The binder covered a surface of β-strands and adjoining loops, rich in methionine, alanine and threonine, on a copper(I)-binding protein from an unclassified Candidatus Kentron. All structures and outcomes described here were computed, and no affinity was measured.

The target sequence was: MRTIVISLLLVVWTATGCTMDRSEADITITDPWIREAPPGANALAGYMLLRNRSDTDINLVNAEGPDFDTIMFHETITRSGMATMVHLEQIRIPGQKQIAFQPGGMHLMLMQPKRNLTVGDESTIILTFAGGKEVIAEFKVRKSSSNHTTISGDSNTNSKHH

The starting design, a 79-residue minibinder, was: MLYKGITYIYIPYGEGKEYGIKILSYDEETKIVKAIIQNLSDPKNSKPIEVEVEVYQDGFIVFLGVVALKAIKKLEELQ

Predicted structure:
């Protein structure tokens, strides 16, 4: 009877608390956020900063979360009255480099929201990397007005006046 | 024109999934986009098709993305 009590205490104290090899995370996610949209919107845009702290290339290959039917990686390039939409099957992050998802560049296309997401809400998104590593992030919903990138610059207006 | 001067969406997927979408109009009251979509991967066997899609969206880049994905879905439903 004394032996059982001592064994349980040792297991709880030494075994369950030991993920003692706390090396720095090789992949860090900074400032994960979702641009607010009206209720019933067909999709939302997600943004973040991905940093590869390792010496080898990593590839982001999937994203999913319980609040969306599908999550895709998109880059949209606009010029001369045309939008080129690139579906990215994966995103390479070189060793010791970072990749930004930001307005006017790459974004998560968060399809068919399963609930109403409003400012201050969080949504869990699971990022999967080649080799099977997963990183879980809480994306914070923010107001829609702060990160809107205007495409039409002064030079575009001048080119219309030929 | 209606979309900050964007009238055409090009999707360079490759392997039979290259699309061109010409935006004809957007009715902001009904949220209906009228567009012409064509599978550009096999233009000899893929006719341009006029489609209408309901797009309830703000944010210009996401709007274009939703238009494209819904237009592709409509095209695939006709095959």
């Amino acid at each position: 009877m004394r032996t059982i009590v001592i064994s349980l205490l040792l297991v709880v104290w030494t075994a369950t608390g030991c993920t003692m090899d706390r090396s720095e995370a090789d992949i860090t996610i900074t400032d994960p956020w979702i641009r607010e949209a009206p209720p019933g919107a067909n999709a939302l845009a997600g943004y973040m900063l991905l940093r590869n702290r390792s010496d080898t290339d990593i590839n982001l290959v999937n994203a999913e979360g319980p609040d969306f039917d599908t999550i895709m990686f998109h880059e949209t390039i606009t010029r001369s009255g045309m939008a080129t939409m690139v579906h990215l099957e994966q995103i390479r992050i070189p060793g010791q480099k970072q990749i930004a998802f930001q307005p006017g560049g790459m974004h998560l296309m968060l399809m068919q929201p399963k609930r109403n997401l409003t400012v201050g809400d969080e949504s869990t998104i699971i990022l999967t990397f080649a080799g099977g590593k997963e990183v879980i992030a809480e994306f914070k919903v923010r107001k829609s007005s702060s990160n809107h990138t205007t495409i039409s610059g002064d030079s575009n207006t001048n080119s219309k006046h030929h | 024109m209606l979309y900050k001067g964007i009238t055409y969406i090009y999707i360079p997927y490759g392997e039979g999934k290259e699309y061109g979408i010409k935006i004809l109009s957007y009715d902001e009251e009904t949220k209906i986009v009228k567009a012409i979509i064509q599978n550009l991967s096999d233009p000899k066997n893929s006719k341009p098709i006029e489609v209408e899609v309901e797009v309830y969206q703000d944010g210009f880049i996401v709007f274009l993305g939703v238009v494209a994905l819904k237009a592709i879905k409509k095209l695939e439903e006709l095959q």

The binder's first strand and the loop before it paired with the target's backbone from Gly81 to Met85. Its helix lay against target residues including Ala43, Ala45, Met72 and Met109, while the loop leading into that helix met the target around Pro38 and Asn42. Every mutation was made in the binder, on the parent sequence, meaning the best design up to that point.

According to the prediction, Val66→Ala + Ala68→Val made the binder far worse at holding the target. In the helix, Val66 had rested against the target's Asn42 and Ala68 against its Met85, but the mutant could not be placed reliably. Lost packing at one position or crowding at the other may have been responsible, and the starting design remained the parent sequence.

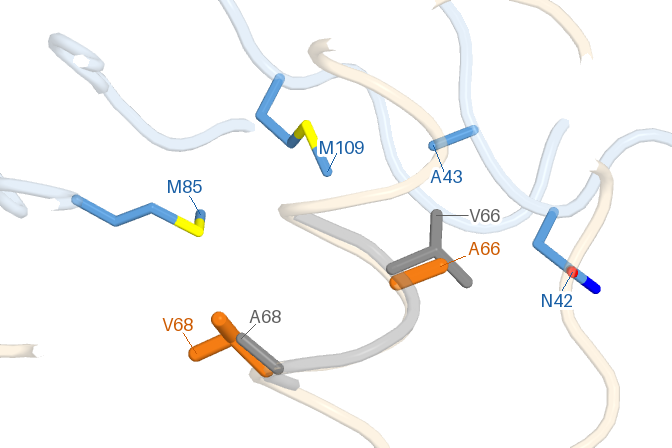
Val66→Ala + Ala68→Val laid onto the parent's pose, with old side chains in gray, new ones in orange, and target residues Asn42, Ala43, Met85 and Met109 in blue. Here and below, any dashes link polar atoms that lie close in one sampled model; a bond that most other predictions lack is treated as absent in the text.

After Leu69→Arg + Lys70→His, the binder showed a loss in predicted affinity, and the pair was dropped. Helix residue Leu69 had packed against the target's Met72 and Met111, whereas Lys70 only grazed its Asn42. No dependable binding mode emerged, plausibly because a charged arginine suited the methionine patch poorly, although the histidine could also have contributed.

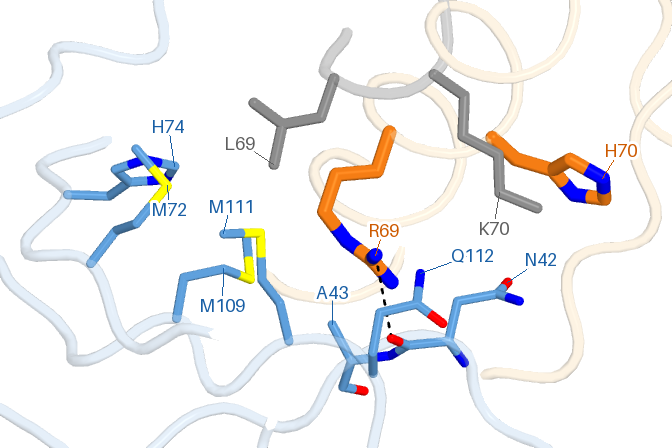
Leu69→Arg + Lys70→His, with target residues including Asn42, Met72, His74 and Met111.

It seemed that Ile6→Val left computed affinity about where it was. Ile6, in the loop before the first strand, had touched the target's Thr78, Gly81 and Met82, and the shorter valine kept only Gly81. Elsewhere, binder Lys70 gained a hydrogen bond to target Asn42, and binder Tyr13 lost its packing against target His87. The extra reach of isoleucine appeared dispensable, but the parent sequence stayed as it was.

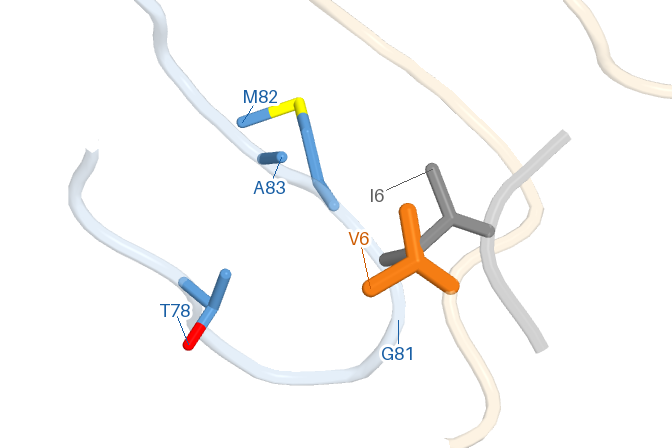
Ile6→Val beside the target's Thr78, Gly81, Met82 and Ala83.

Tyr10→Thr was flagged with a large fall in predicted affinity and was discarded. Tyr10, in the first strand, had formed backbone hydrogen bonds with the target's Ala83 and Met85 while lying against its Met82 and Thr84. The mutant had no trustworthy placement. Since threonine suits strands and can make the same backbone bonds, the missing aromatic ring was the likelier cause.

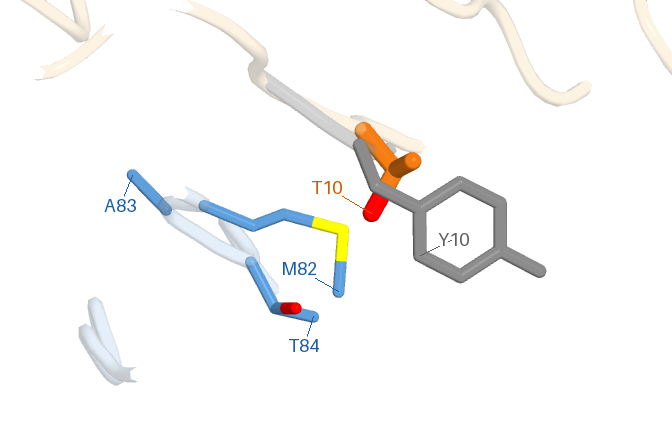
Tyr10→Thr laid onto the parent's pose, with the target's Met82, Ala83 and Thr84.

After Gly59→Asp, the binder was expected to bind more tightly. Gly59, in the loop just before the helix, had scarcely reached the target's Arg35, whereas aspartate packed against it and formed a salt bridge. That charge pairing apparently outweighed the loss of a hydrogen bond from binder Gln57 to the backbone of target Asn42. This design became the parent sequence.

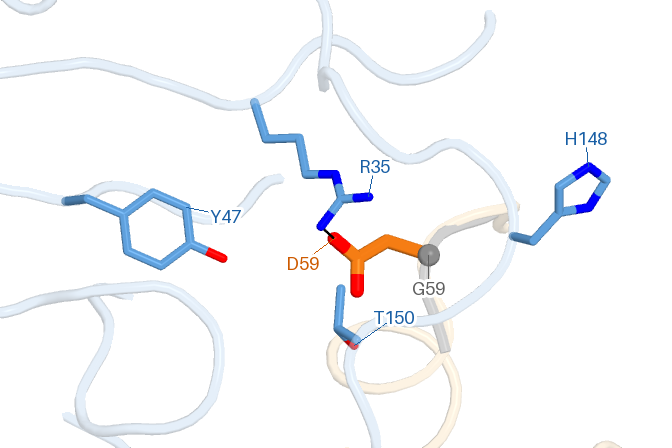
Gly59→Asp with the target's Arg35, Tyr47, His148 and Thr150.

In the prediction, Tyr10→Gly + Val62→Tyr made the binder much worse at holding the target, and neither was kept. Tyr10 had covered the target's Met82, and helix residue Val62 had fitted against its Ala43, Ala45 and Met109. The mutant found no convincing position. Glycine removed the ring and tends to loosen strands, while tyrosine may have been too large for the valine's site, so either could have done the damage.

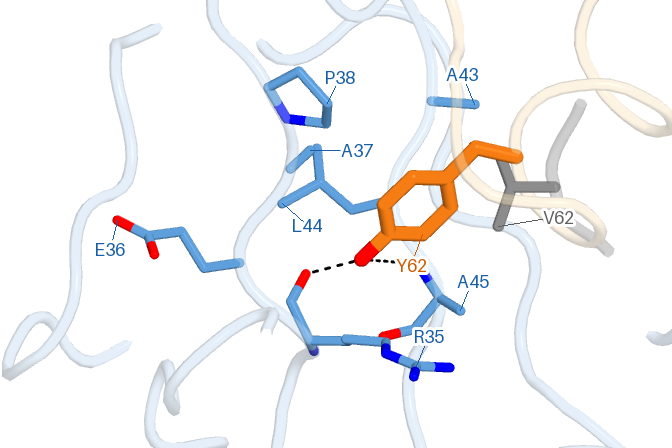
Val62→Tyr, with target residues including Arg35, Pro38, Ala43 and Ala45.

After Lys4→Gln + Gly5→Ser, modelled affinity fell relative to the parent sequence, which was retained. In this early loop, position 4 had no lasting target contact before or after, and position 5 still only brushed the target's Gly81. Binder Gln57 even regained its hydrogen bond to the backbone of target Asn42, so the contacts did not explain the loss.

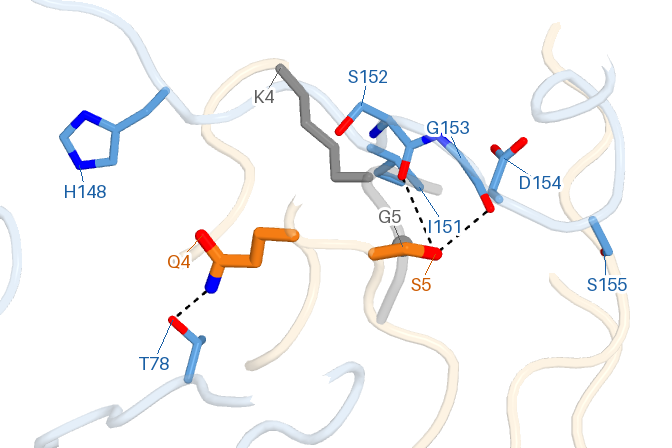
Lys4→Gln + Gly5→Ser, with target residues including Thr78, His148 and Ile151.

Lys4→Arg + Thr7→Gln appeared to leave predicted affinity essentially unchanged, and the pair was not adopted. Arg4 made no steady contact, Gln7 preserved the loop's backbone hydrogen bond with target Gly81, and binder Ile6 gained packing against target Ala83. A main-chain bond can survive a change of side chain, which may explain the tolerance of glutamine.

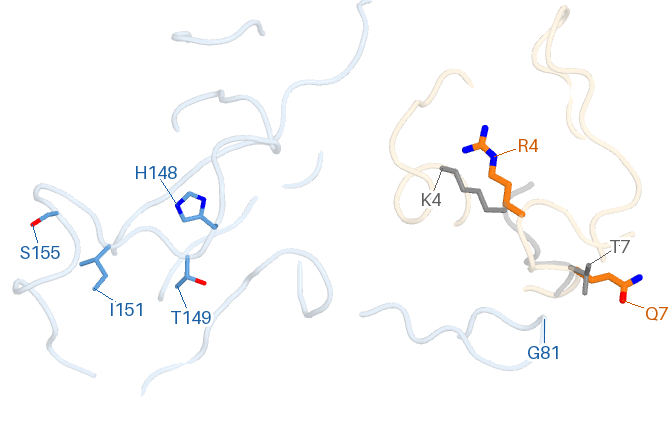
Lys4→Arg + Thr7→Gln, with target residues including Gly81, Thr149 and Ile151.

For Lys4→Tyr + Gly5→Val, the computed affinity was marked sharply down, and the design was set aside. Position 4 still had no stable contact and position 5 still skimmed target Gly81, but the binder shifted, and its Ile6 picked up target Ala83. These contacts offered little explanation. Taken together, the designs in this loop suggested that a positive charge at 4, the flexibility of glycine at 5, or both were useful.

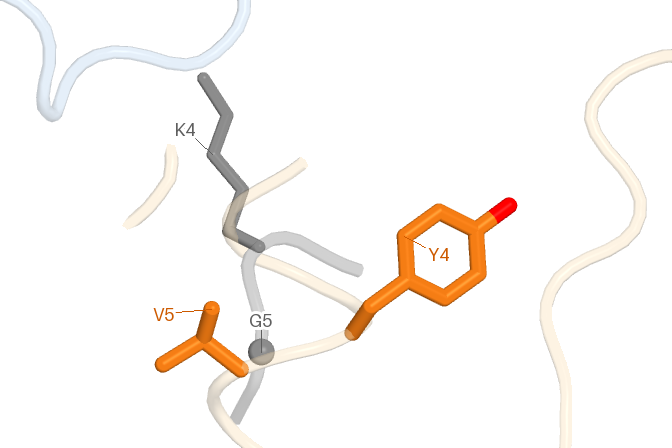
Lys4→Tyr + Gly5→Val, with the parent binder laid onto the new pose.

After Met1→Ile, the binder was predicted to bind much as before. Neither side chain at the amino terminus engaged the target consistently. Binder Asp59 lost its packing against target Arg35, though not the salt bridge, and the parent sequence was unchanged.

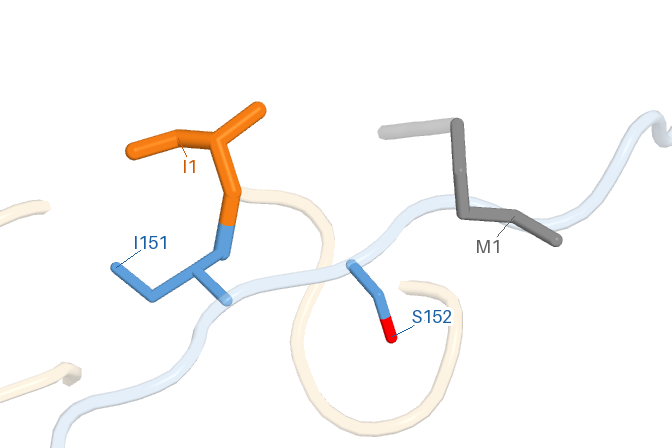
Met1→Ile, with the parent binder laid onto the new pose and the target's Ile151 and Ser152.

According to the prediction, Asp59→Tyr + Ile61→Tyr weakened the binder's hold on the target, so both were dropped. Tyr59 packed against the target's Arg35 and Ala45 and hydrogen-bonded to its Tyr47, but the salt bridge was gone. In the helix, Tyr61 kept the isoleucine's contact with target Thr76 and added Gly104. The new contacts may have been worth less than the charge pair, although the mutations were not tested separately.

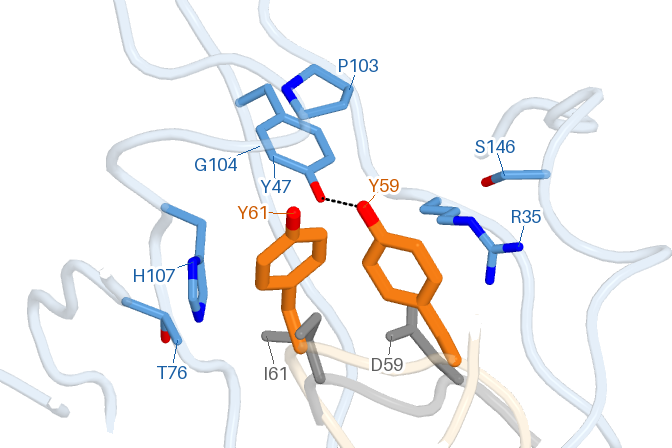
Asp59→Tyr + Ile61→Tyr, with target residues including Arg35, Tyr47, Thr76 and Gly104.

After Thr7→Ile + Leu64→Asn, the binder showed a large loss in predicted affinity, and the parent sequence stood. Thr7 had bonded through its backbone to target Gly81, and helix residue Leu64 had only lightly touched target Ala83 and Met85. The mutant's placement was too uncertain to interpret. Because position 7 had accepted glutamine, suspicion fell on asparagine, a poor helix former, though isoleucine was not cleared.

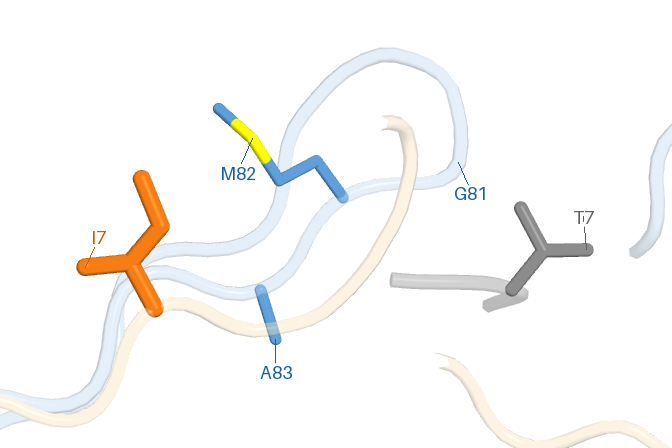
Thr7→Ile laid onto the parent's pose, with the target's Gly81, Met82 and Ala83.

It seemed that Pro12→Leu + Glu54→Lys left modelled affinity higher. Leu12, in the first strand, retained the proline's packing against target Val86 and added backbone hydrogen bonds with target Met85 and His87. Binder Gly14 also bonded to that histidine's backbone, and binder Gln57 recovered its bond to target Asn42. Position 54, in the fourth strand, remained at the fringe of Asn42. Proline lacks an amide hydrogen, so replacing it plausibly let the strand pairing extend, but a contribution from lysine could not be excluded. Both mutations entered the parent sequence.

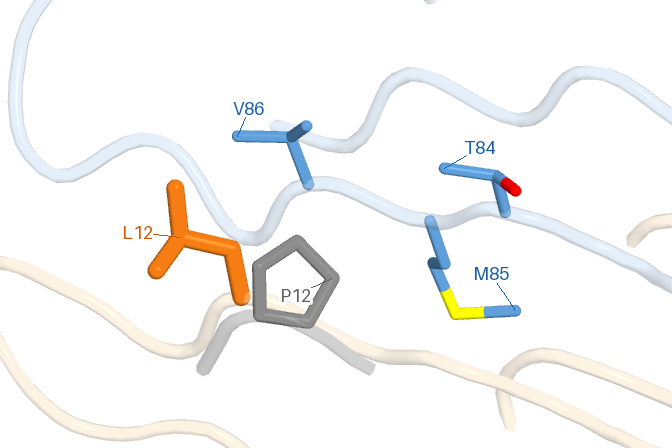
Pro12→Leu beside the target's Thr84, Met85 and Val86.

Gly65→Tyr registered a steep drop in predicted affinity and was rejected. This helix glycine had barely met the target's His74, Met85 and Met109. Tyrosine packed against those residues and Met72 and hydrogen-bonded to His74, while binder Ile9 and Leu64 gained contact with Met85. However, binder Gly14 lost its bond to target His87, and binder Leu69 lost contact with His74. The ring may have wedged into a space where the helix needed to lie close.

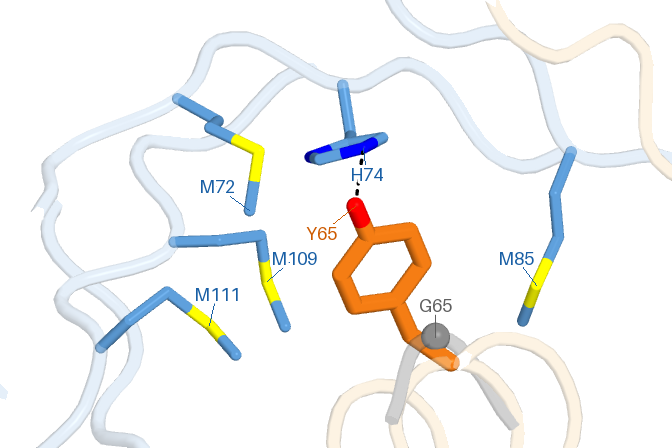
Gly65→Tyr among the target's Met72, His74, Met85, Met109 and Met111.

After Val62→Tyr + Leu64→Glu, the binder was expected to bind far more loosely, and neither mutation was carried forward. Val62 had sat against the target's Ala43, Ala45 and Met109, with Leu64 just reaching its Thr78, Ala83 and Met85. No reliable complex was obtained, as in the earlier design containing Tyr62. That was consistent with crowding at 62, although tyrosine was never tried alone and a charge at 64 might also have been harmful.

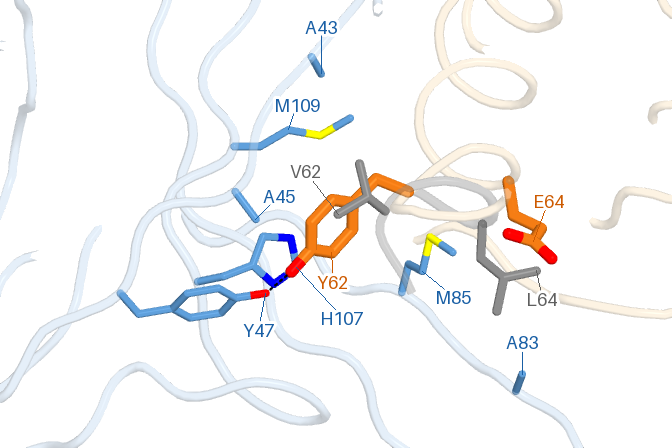
Val62→Tyr + Leu64→Glu, with target residues including Ala43, Ala45, Met85 and Met109.

By the prediction, Asp59→Ser + Ile61→His made the binder far worse at holding the target, and the parent sequence was kept. Ser59 lost the salt bridge and hardly touched target Arg35, while His61 kept target Thr76 and added Gly104. Binder Asp58 took over the pairing with Arg35 and binder Ile9 reached target Met85, evidently without compensating. Again, removing the acid at 59 could not be separated from placing a ring at 61.

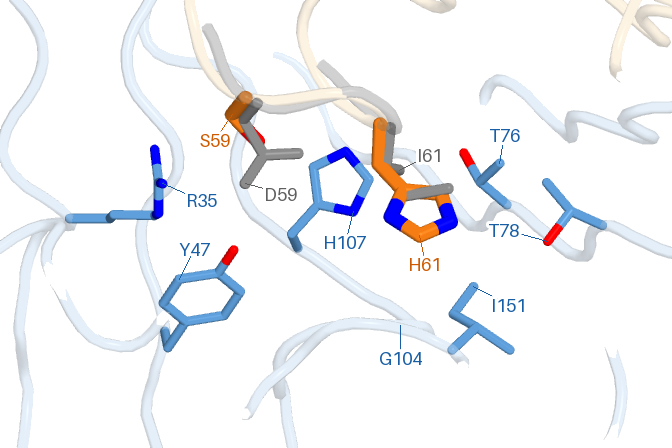
Asp59→Ser + Ile61→His, with target residues including Arg35, Thr76, Gly104 and His107.

After Gln57→Ser + Phe60→Leu, the binder showed a gain in predicted affinity, and both mutations were adopted. Loop residue Gln57 had hydrogen-bonded to the backbone of the target's Asn42 and Ala43, whereas serine made no persistent contact. In the helix, Leu60 packed against target Thr149, where phenylalanine had lacked a steady partner, and binder Val62 lost its contact with target Met109. The leucine contact may have helped, but this exchange did not clearly explain the gain.

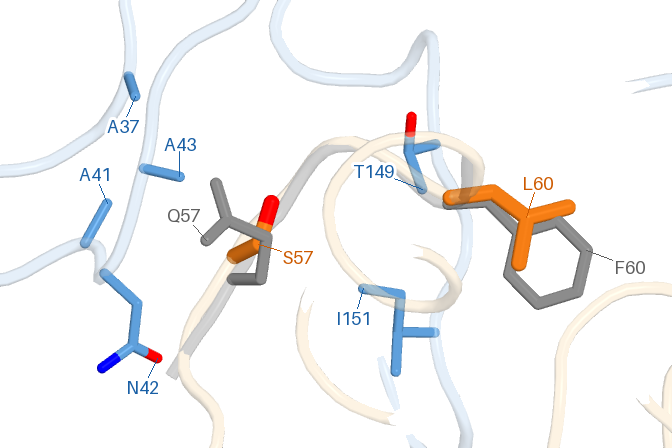
Gln57→Ser + Phe60→Leu, with target residues including Asn42, Ala43, Thr149 and Ile151.

That design was the best overall, carrying Pro12→Leu + Glu54→Lys + Gln57→Ser + Gly59→Asp + Phe60→Leu. It was predicted to bind far better than the starting design, and its interface was modelled with confidence.

Its sequence was: MLYKGITYIYILYGEGKEYGIKILSYDEETKIVKAIIQNLSDPKNSKPIEVEVKVYSDDLIVFLGVVALKAIKKLEELQ

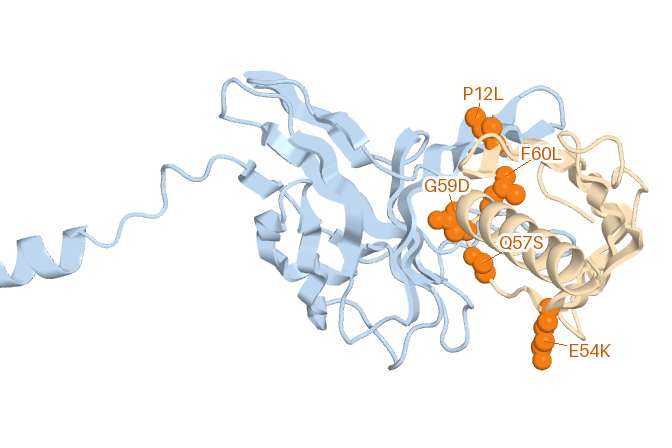
The whole final complex, with the target in pale blue, the binder in pale orange, and side chains that differ from the start as orange spheres.

The predictions favored a binder whose residues 7 to 12 paired along the target's backbone from Gly81 to His87. That stretch did best with an aromatic ring at 10 over target Met82 and Thr84, and apparently with a residue at 12 able to donate a backbone hydrogen bond. In the loop before the helix, binder Tyr56 held the target's Pro38, Gly40 and Asn42, and aspartate at 59, facing target Arg35, was the only improvement traced to a single mutation. Lys54, Ser57 and Leu60 were favored only as members of pairs.

Along the helix, the predictions favored aliphatic side chains: Ile61 against target Thr76, Val62 against target Ala43 and Ala45, Val66 against target Asn42, and Leu69 against target Met72, His74 and Met111, with glycine leaving room at 65. The clearest things to avoid were a bulky ring at 65 and loss of the ring at 10. Paired mutations also argued, less directly, against rings at 61 or 62, polar or charged residues at 64 or 69, shrinking 66 while enlarging 68, and giving up both the positive charge at 4 and the glycine at 5.